# Binder design against N5-carboxyaminoimidazole ribonucleotide synthase

A loop methionine sits at the heart of this site on N5-carboxyaminoimidazole ribonucleotide synthase, between nonpolar strand residues and a cluster of charged side chains. The starting minibinder approached it with an arginine-rich tail and two helices.

Target sequence: MIRPGEVVGIVGGGQLARMSALAARAMGYRVAVADPDPDCPAAPVADRVIVGALNDPEALAPLADVASVITYEFENIDGAVLDRLAARRPVHPRVEILRTCQNRISEKQALERLGIPVAPWRPVRSADEIPAALEAVGLPAVLKTATMGYDGKGQAVIRTTAEAERALEALGGGPLVLERLVDFACELSVVVARSASGHVAPFPVAENIHARNILAYSIVPARVDPAVQAAARDLAVRIAEGLGLVGLLGVEMFCLPDGRLLVNELAPRPHNSGHYTQDACATSQFEQHIRAVCDLPLGAVDLLSPVCMVNVMGEDFPLDVGAALSDPHVKLHLYGKREPRPHRKMGHLNVLAPTADEALERAREAKAAIAGTAGQPRQA

Starting binder: SRRRRRRLTKKEIIKIIKLFENADKKADKVMEKNGGDDDDYEEAKRIYKQYYEELKEFFKKME

Modelled complex:
């Protein structure tokens, strides 16, 4: 057990670290963050900032001098950084879980070993494997990188013997994955916590709506049958137990038209689709994260109100916060990022309402209000 | 229905690879811009998702 008054170390200083640090400090912990930017979003709410690149084990090693336990908030971290820290302090979730989740091949293999349903897929290491992979996967299908960021970009040699396959050689980088493009009715997620003592708590099921290829809204409770909600939580619990998770795991799922679920992606950290928990659950995902990594008893995950989360983006600036907060059920969360760039997540709103449908409607209104677009005519 | 297109032509496979290659190049440039911070990483994800939508349209036009 890591007790209040001790230091929680966080690798990555973005908004997830900021909100985790706020929860830790509310419980009486001290916080140290490690980030390349001394003015990162978490800096104002951390006791220490260790400045270094997330692929520089030497620069980030001092985090172990001050922290009793170390976690991370971002999956694009070089595992060598965490290996170095883990030699000196407990790191949660374990580095092996991060490495599993960083690679689509290892992630899908781990899920399949646990009996967890995923869409049909095949690894592709060379262009000559594509025809067999297409036959096995079926159409429609999509070709994806296995990795992004630090852990595989300069690997994999792909050889082809045909004109069509020469383009794959030109891609360079690591192995690829061919996946079936799933025709789903909606996208769901569950954030699940597991403690070192083996306690497991899945949060309510979120229904996620993407706009312009970015998460726009998370609706809770998800507008699917209670049986589908129970199945989604069961999958998240099984994954957390099967991986031996200590901490949080975001589990993204496709819900098919017939109600079957396929797991799409894992994130071993707090998740954007879990931000609603700050205002609508008995325990936020951020407090739960600290409780799990510190081996405290897990908090209750009861939904206290239907809610919709909406992201506040760089495009929404300049913000009219007064207009958005004129609805007393709107909760504002800003990350303190200095430049409102396109597609940048600058904050979010959590909007409480008597039903999920009303929460979504009011979240759309709050989004329009904060961006200064309320009542504008729709463009043709 | 379990009916699927059983085989893509070589031309169709090349098109899929070109769509992927274009997205991958854009994502790589974004990842290099600020050393692959969380905003770069999210933008790279958005670029790949745009490619997924383009590919869905490609398959719809075949049927």
């Amino acid at each position: 057990m890591i007790r209040p008054g001790e230091v929680v170390g966080i690798v990555g200083g973005g908004q997830l670290a900021r909100m985790s640090a706020l929860a830790a400090r509310a419980m009486g912990y001290r916080v140290a963050v490690a980030d390349p930017d001394p003015d990162c979003p978490a800096a104002p709410v951390a006791d220490r900032v260790i400045v270094g690149a997330l692929n520089d084990p030497e620069a980030l090693a001092p985090l172990a001098d001050v922290a009793s336990v170390i976690t991370y908030e971002f999956e694009n971290i070089d595992g060598a950084v965490l290996d170095r820290l883990a030699a000196r302090r407990p790191v949660h979730p374990r580095v092996e879980i991060l490495r599993t989740c960083q690679n689509r091949i290892s992630e899908k293999q781990a899920l399949e070993r646990l009996g967890i349903p995923v869409a049909p897929w095949r690894p592709v290491r060379s262009a000559d494997e594509i025809p067999a992979a297409l036959e096995a996967v079926g159409l429609p299908a999509v070709l994806k990188t296995a990795t992004m960021g630090y852990d595989g970009k300069g690997q994999a040699v792909i050889r082809t013997t045909a004109e069509a396959e020469r383009a794959l050689e030109a891609l360079g980088g690591g192995p690829l994955v061919l996946e079936r493009l799933v025709d789903f009715a909606c996208e769901l997620s569950v954030v699940v916590a597991r403690s070192a003592s083996g306690h497991v708590a899945p949060f309510p099921v979120a229904e996620n709506i993407h706009a312009r290829n970015i998460l726009a809204y998370s609706i809770v409770p998800a507008r699917v049958d209670p049986a589908v909600q129970a199945a989604a939580r069961d999958l998240a619990v099984r994954i957390a137990e099967g991986l031996g998770l200590v901490g949080l795991l975001g589990v993204e799922m496709f819900c098919l038209p017939d109600g079957r679920l396929l797991v799409n992606e894992l994130a071993p950290r707090p998740h954007n689709s879990g931000h609603y928990t700050q205002d609508a659950c008995a325990t936020s995902q951020f407090e739960q994260h600290i409780r799990a990594v510190c081996d405290l008893p897990l908090g209750a995950v009861d939904l206290l109100s239907p809610v919709c989360m909406v992201n506040v983006m760089g495009e929404d600036f300049p913000l009219d916060v007064g207009a958005a907060l004129s609805d007393p059920h709107v909760k504002l969360h800003l990350y303190g990022k200095r430049e409102p760039r396109p597609h940048r997540k600058m904050g979010h709103l959590n909007v409480l309402a008597p039903t999920a449908d009303e929460a979504l409607e009011r979240a759309r209104e709050a989004k329009a209000a904060i961006a200064g677009t309320a009542g504008q005519p729709r463009q043709a | 229905s379990r009916r699927r297109r059983r085989r893509l032509t070589k031309k169709e496979i090349i098109k899929i690879i070109k769509l992927f290659e274009n997205a991958d190049k854009k994502a790589d440039k974004v990842m290099e811009k600020n050393g692959g911070d969380d905003d770069d990483y999210e933008e790279a994800k958005r670029i790949y998702k745009q490619y997924y939508e383009e590919l869905k349209e490609f398959f719809k036009k075949m049927e």

All structures and binding changes were computed, and none was measured in the lab. Each design was made by replacing binder residues in the reference, the best design up to that point.

## 1. D28A, Y41F

Binder D28 formed a salt bridge with target K153, while Y41, in helix 2, lay against target F74, E75, N76 and M148. With both replacements introduced, predicted affinity held steady, and the reference was kept. A28 made no stable contact, but F41 retained the tyrosine's partners, suggesting that the hydroxyl and that salt bridge were dispensable.

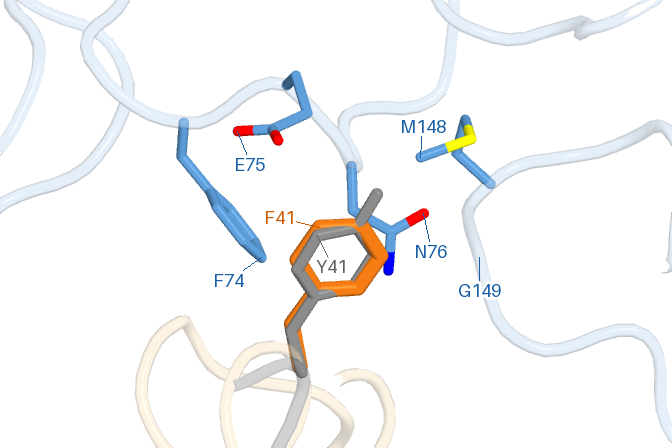
Y41F beside target F74, E75, N76 and M148, with the old side chain gray, the new one orange and target residues blue. In every panel, a dashed line is a polar contact in that particular model; the text goes by what most predictions agree on, which may be fewer bonds.

## 2. D38T, R46K, Y52H, F59Y

In helix 2, D38 touched target F74, R46 met N213, I214 and H343, Y52 covered V142 and K144, and F59 lay on L139, P140, A141 and L181. Relative to the reference, these replacements weakened the predicted association and were dropped. Y59 hydrogen-bonded to the target's A141 backbone but left L139, while K46 lost N213 and H52 lost K144. The smaller side chains may have covered too little surface.

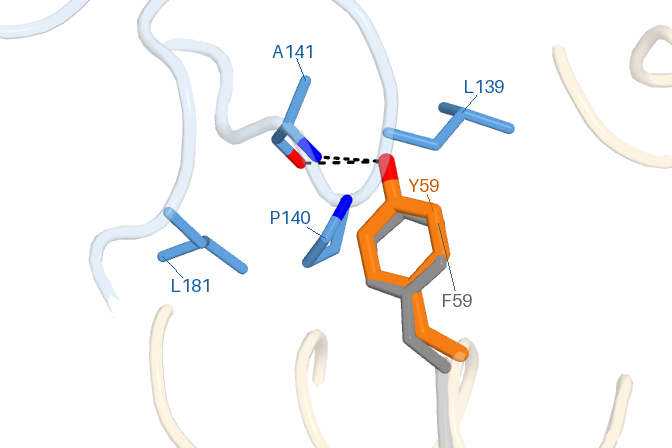
F59Y with target L139, P140, A141 and L181.

## 3. I14L, E21L, Y41Q, Y48M

Helix 1 residues I14 and E21 touched target A164 and L171 respectively, and both tyrosines touched target M148. This variant was predicted to bind on a par with the reference, which stayed. Q41 and M48 both left M148, L14 shifted to target T161, and L21 reached I158, A167, L168 and L171. New nonpolar packing on helix 1 may have offset the losses on helix 2.

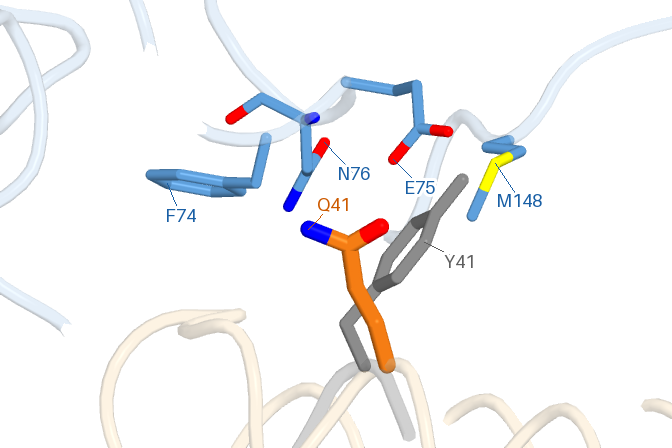
Y41Q with target F74, E75, N76 and M148.

## 4. K10Y, D24E, D38I, L55F

K10 rested on target A164, D24 grazed T145, D38 sat near the like-charged E73, and L55 touched V142. With these replacements, predicted affinity fell, and the reference stood. I38 and F55 gained target neighbors and E24 reached K153, but Y10 made only glancing contact. The tail also lost its R7 salt bridge to target E135 and its L8 contact with L139, which perhaps outweighed the added packing.

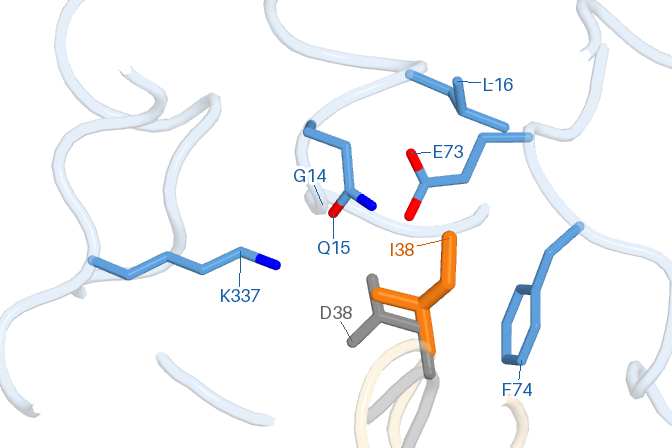
D38I with target Q15, L16, E73 and F74.

## 5. K10R, I17L, D39K, E42T

K10 and I17 lay on the target's A164, A167 and L168. D39 formed salt bridges with target K337 and R344, and E42 with K345. These replacements greatly weakened the modelled association and were discarded. No reliable pose emerged, but reversing one acid and removing another beside a basic patch was a plausible cause.

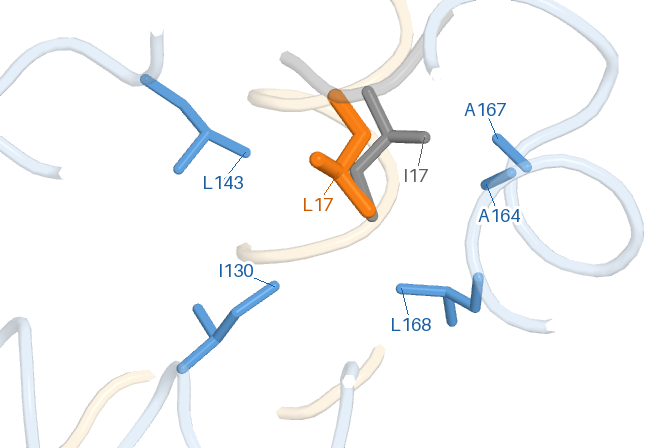
I17L with target I130, A164, A167 and L168.

## 6. R6M, K10H, Y48F, F59I

R6 had no lasting contact, K10 touched target A164, Y48 touched M148, and F59 covered the L139–A141 stretch and L181. The variant gave a large predicted affinity loss, leaving the reference unchanged. Its placement was uncertain. A branched isoleucine may cover that stretch less well than a ring, though the replacement was not isolated.

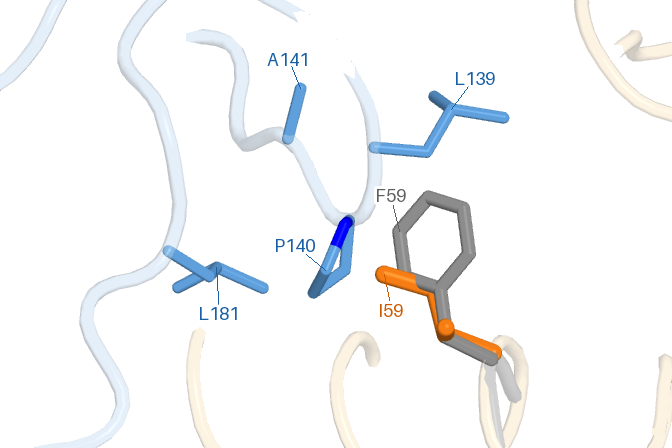
F59I, laid onto the earlier design's pose, with target L139, P140, A141 and L181.

## 7. R4K, D39F, R46I, K56I

R4 made no steady contact, D39 paired with target K337 and R344, R46 hydrogen-bonded to H343, and K56 lay on L181. With these replacements, predicted affinity fell sharply, and none was kept. The complex could not be modelled confidently. Nonpolar side chains at 39 and 46 could not supply the original polar bonds, a likely cost.

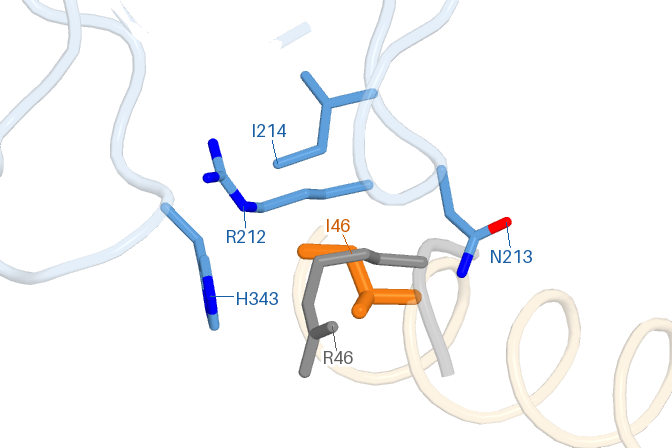
R46I with target R212, N213, I214 and H343.

## 8. F20M, D24K, Y48I, Y51F

F20, in helix 1, nestled among target L143, K144, T145, L171 and L176. D24 brushed T145, Y48 touched M148, and Y51 hydrogen-bonded to the L143 backbone. Relative to the reference, the replacements weakened the predicted association and were dropped. No dependable pose resulted, though losing the F20 ring and the Y51 hydroxyl could have loosened the grip on the target's strand.

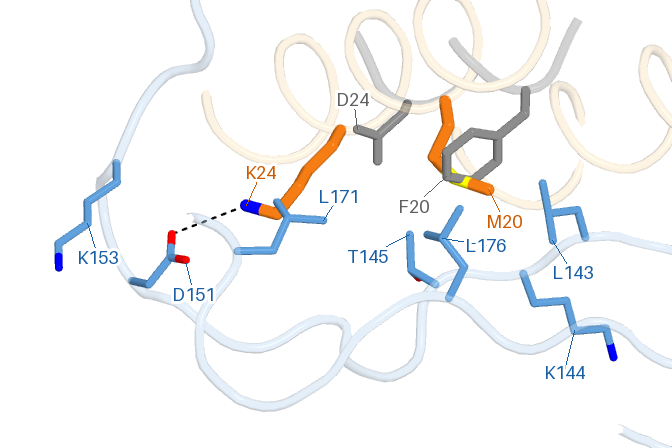
F20M and D24K with target L143, K144, T145, K153 and L176.

## 9. K10G, E43Q

K10 touched target A164, and E43 hydrogen-bonded to target H343. This variant showed a large predicted affinity loss and was set aside. With no trustworthy pose, the cause stayed open: glycine may have destabilized the start of helix 1, or the basic loop around H343 may prefer an acid.

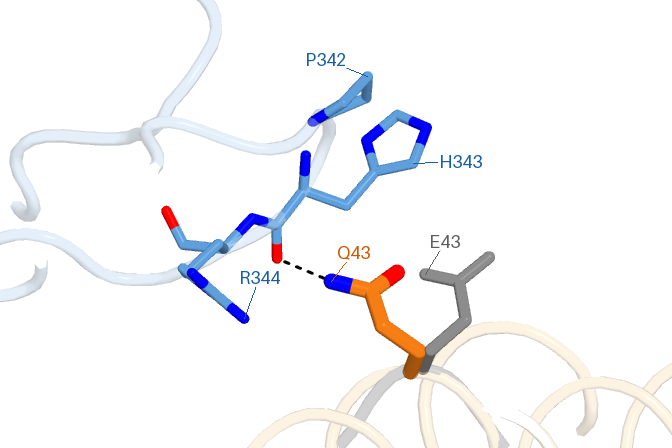
E43Q with target P342, H343 and R344.

## 10. R7A, Y41F, K49P, Q50N

R7 paired with target E135, Y41 lay between F74 and M148, K49 touched N213, and Q50 skimmed it. With these replacements, predicted affinity dropped steeply, so the reference remained. The binder's position was unresolved. Since Y41F had been tolerated in design 1, a proline distorting helix 2 or the missing R7 salt bridge seemed likelier causes.

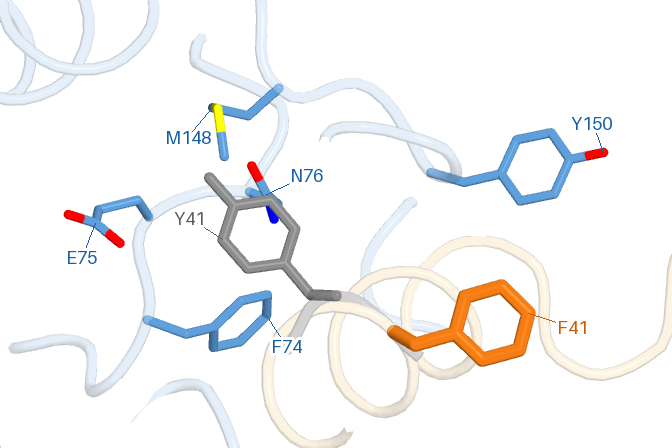
Y41F with target F74, E75, N76, M148 and Y150.

## 11. L8I, Y41Q, K45R, F59T

L8 touched target L134 and L139, Y41 and K45 shared M148, K45 also paired with E75, and F59 covered P140 and its neighbors. These replacements weakened the modelled association and were not retained. No convincing pose was found. Y41Q had been tolerated in design 3, so suspicion fell on the others, including the small polar threonine facing a nonpolar surface.

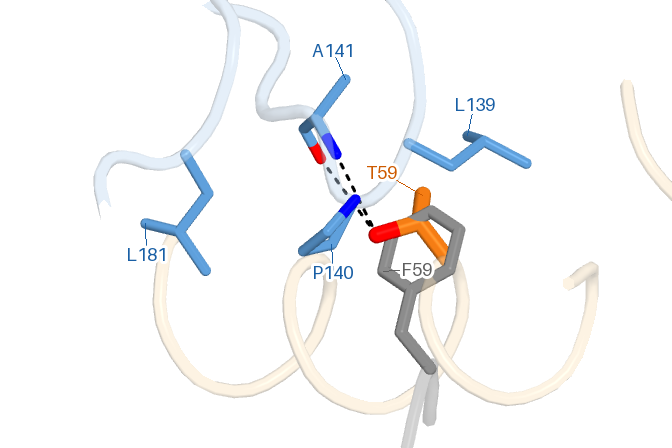
F59T with target L139, P140, A141 and L181.

## 12. K49R, F59Y

K49 touched target N213, and F59 lay on L139, P140, A141 and L181. The variant gave a predicted affinity gain and became the reference. R49 kept N213 and added a hydrogen bond to target H210. Y59 left L181 but hydrogen-bonded to the A141 backbone. Both apparently added polar bonds while preserving most packing. Y59 had made the same bond in design 2, so that bond alone did not ensure a gain.

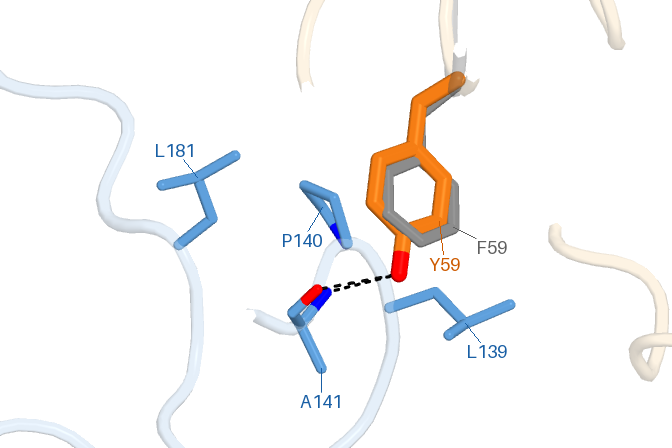
F59Y with target L139, P140, A141 and L181.

## 13. R5Q, K56Q

In the new reference, R5 grazed target L139 and K56 lay on L181. With both replacements, predicted affinity fell, and design 12 remained the reference. Q5 lost its faint contact, Q56 still touched L181, and helix 1 contacts shifted a little. These small changes did not explain the loss.

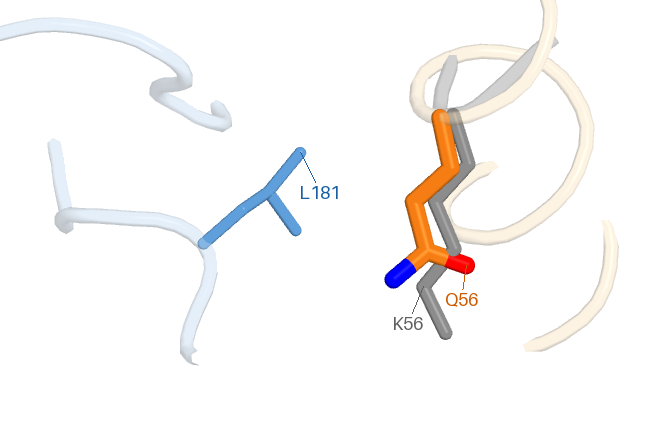
K56Q with target L181.

## 14. S1M, R4I, D38E, E42D

S1 and R4 had no steady partners, D38 touched target F74 near E73, and E42 paired with K345. Relative to the reference, these replacements strengthened the predicted association and were all carried forward. M1 packed against target P140 and made a backbone hydrogen bond to D183, while I4 lay on L139 and bonded to it backbone to backbone. E38 kept its neighbors, and D42 added packing to the K345 salt bridge. Helix 1 shed some contacts. Anchoring the tail probably helped, although no replacement was tested alone.

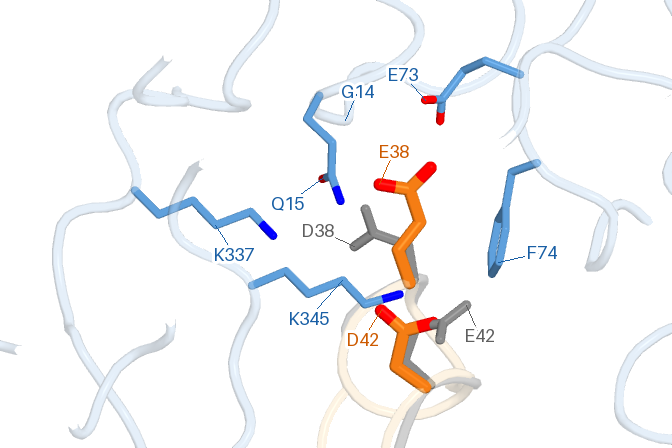
D38E and E42D with target E73, F74, K337 and K345.

## 15. R2K, K25E, N34A, D39L

R2 brushed target P140, K25 had no stable partner, N34 grazed R341, and D39 bridged K337 and R344. This variant gave a large predicted affinity loss and was discarded. L39 lay against target R341 and R344 without either salt bridge. Binder E38 picked up K337, evidently without compensating. Losing the acid at 39 was the likeliest cause, consistent with designs 5 and 7.

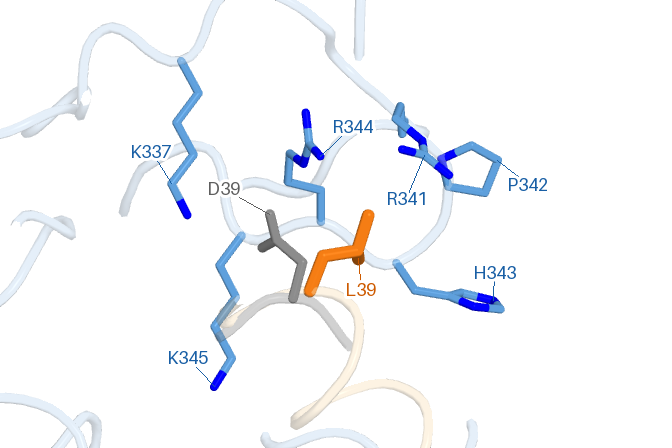
D39L with target K337, R341, R344 and K345.

## What the target wants

Design 14 was the best overall. It carried S1M, R4I, D38E, E42D, K49R and F59Y, and was predicted to bind far better than the start, with a confidently modelled interface.

Final binder: MRRIRRRLTKKEIIKIIKLFENADKKADKVMEKNGGDEDDYDEAKRIYRQYYEELKEFYKKME

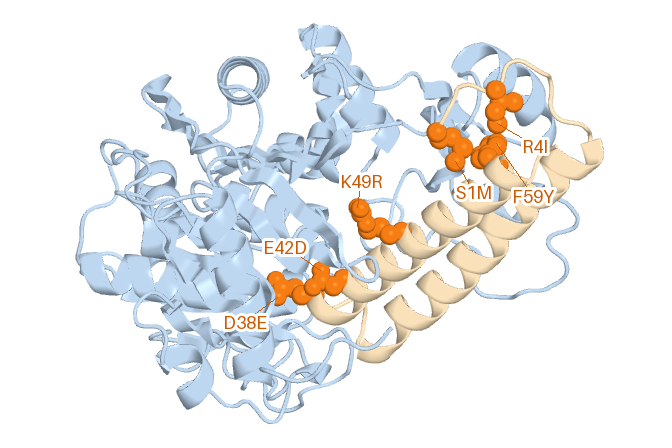
The final complex, with the target pale blue, the binder pale orange and side chains that differ from the start as orange spheres.

The predictions favored acids at binder positions 39, 42 and 43, facing target K337, R344, K345 and H343. Further along helix 2, they favored basic residues: K45 paired with target E75 and E265, R46 bonded to H343, and R49 reached E187 and H210.

On the target's L139–T145 stretch, the favored design placed rings at 20, 51, 52 and 59, with Y51 and Y59 hydrogen-bonding to the backbone. Nonpolar residues at 1, 4 and 8 held the tail against target P140, L139 and L134, beside the R7 salt bridge to E135. The tyrosines on target M148, at 41 and 48, appeared more negotiable.

Because replacements always came in groups, the cautions remain inferences. The predictions argued against removing the acid at 39, losing the ring at 59, or putting proline in helix 2, and every design that replaced K10 or R46 also fared worse.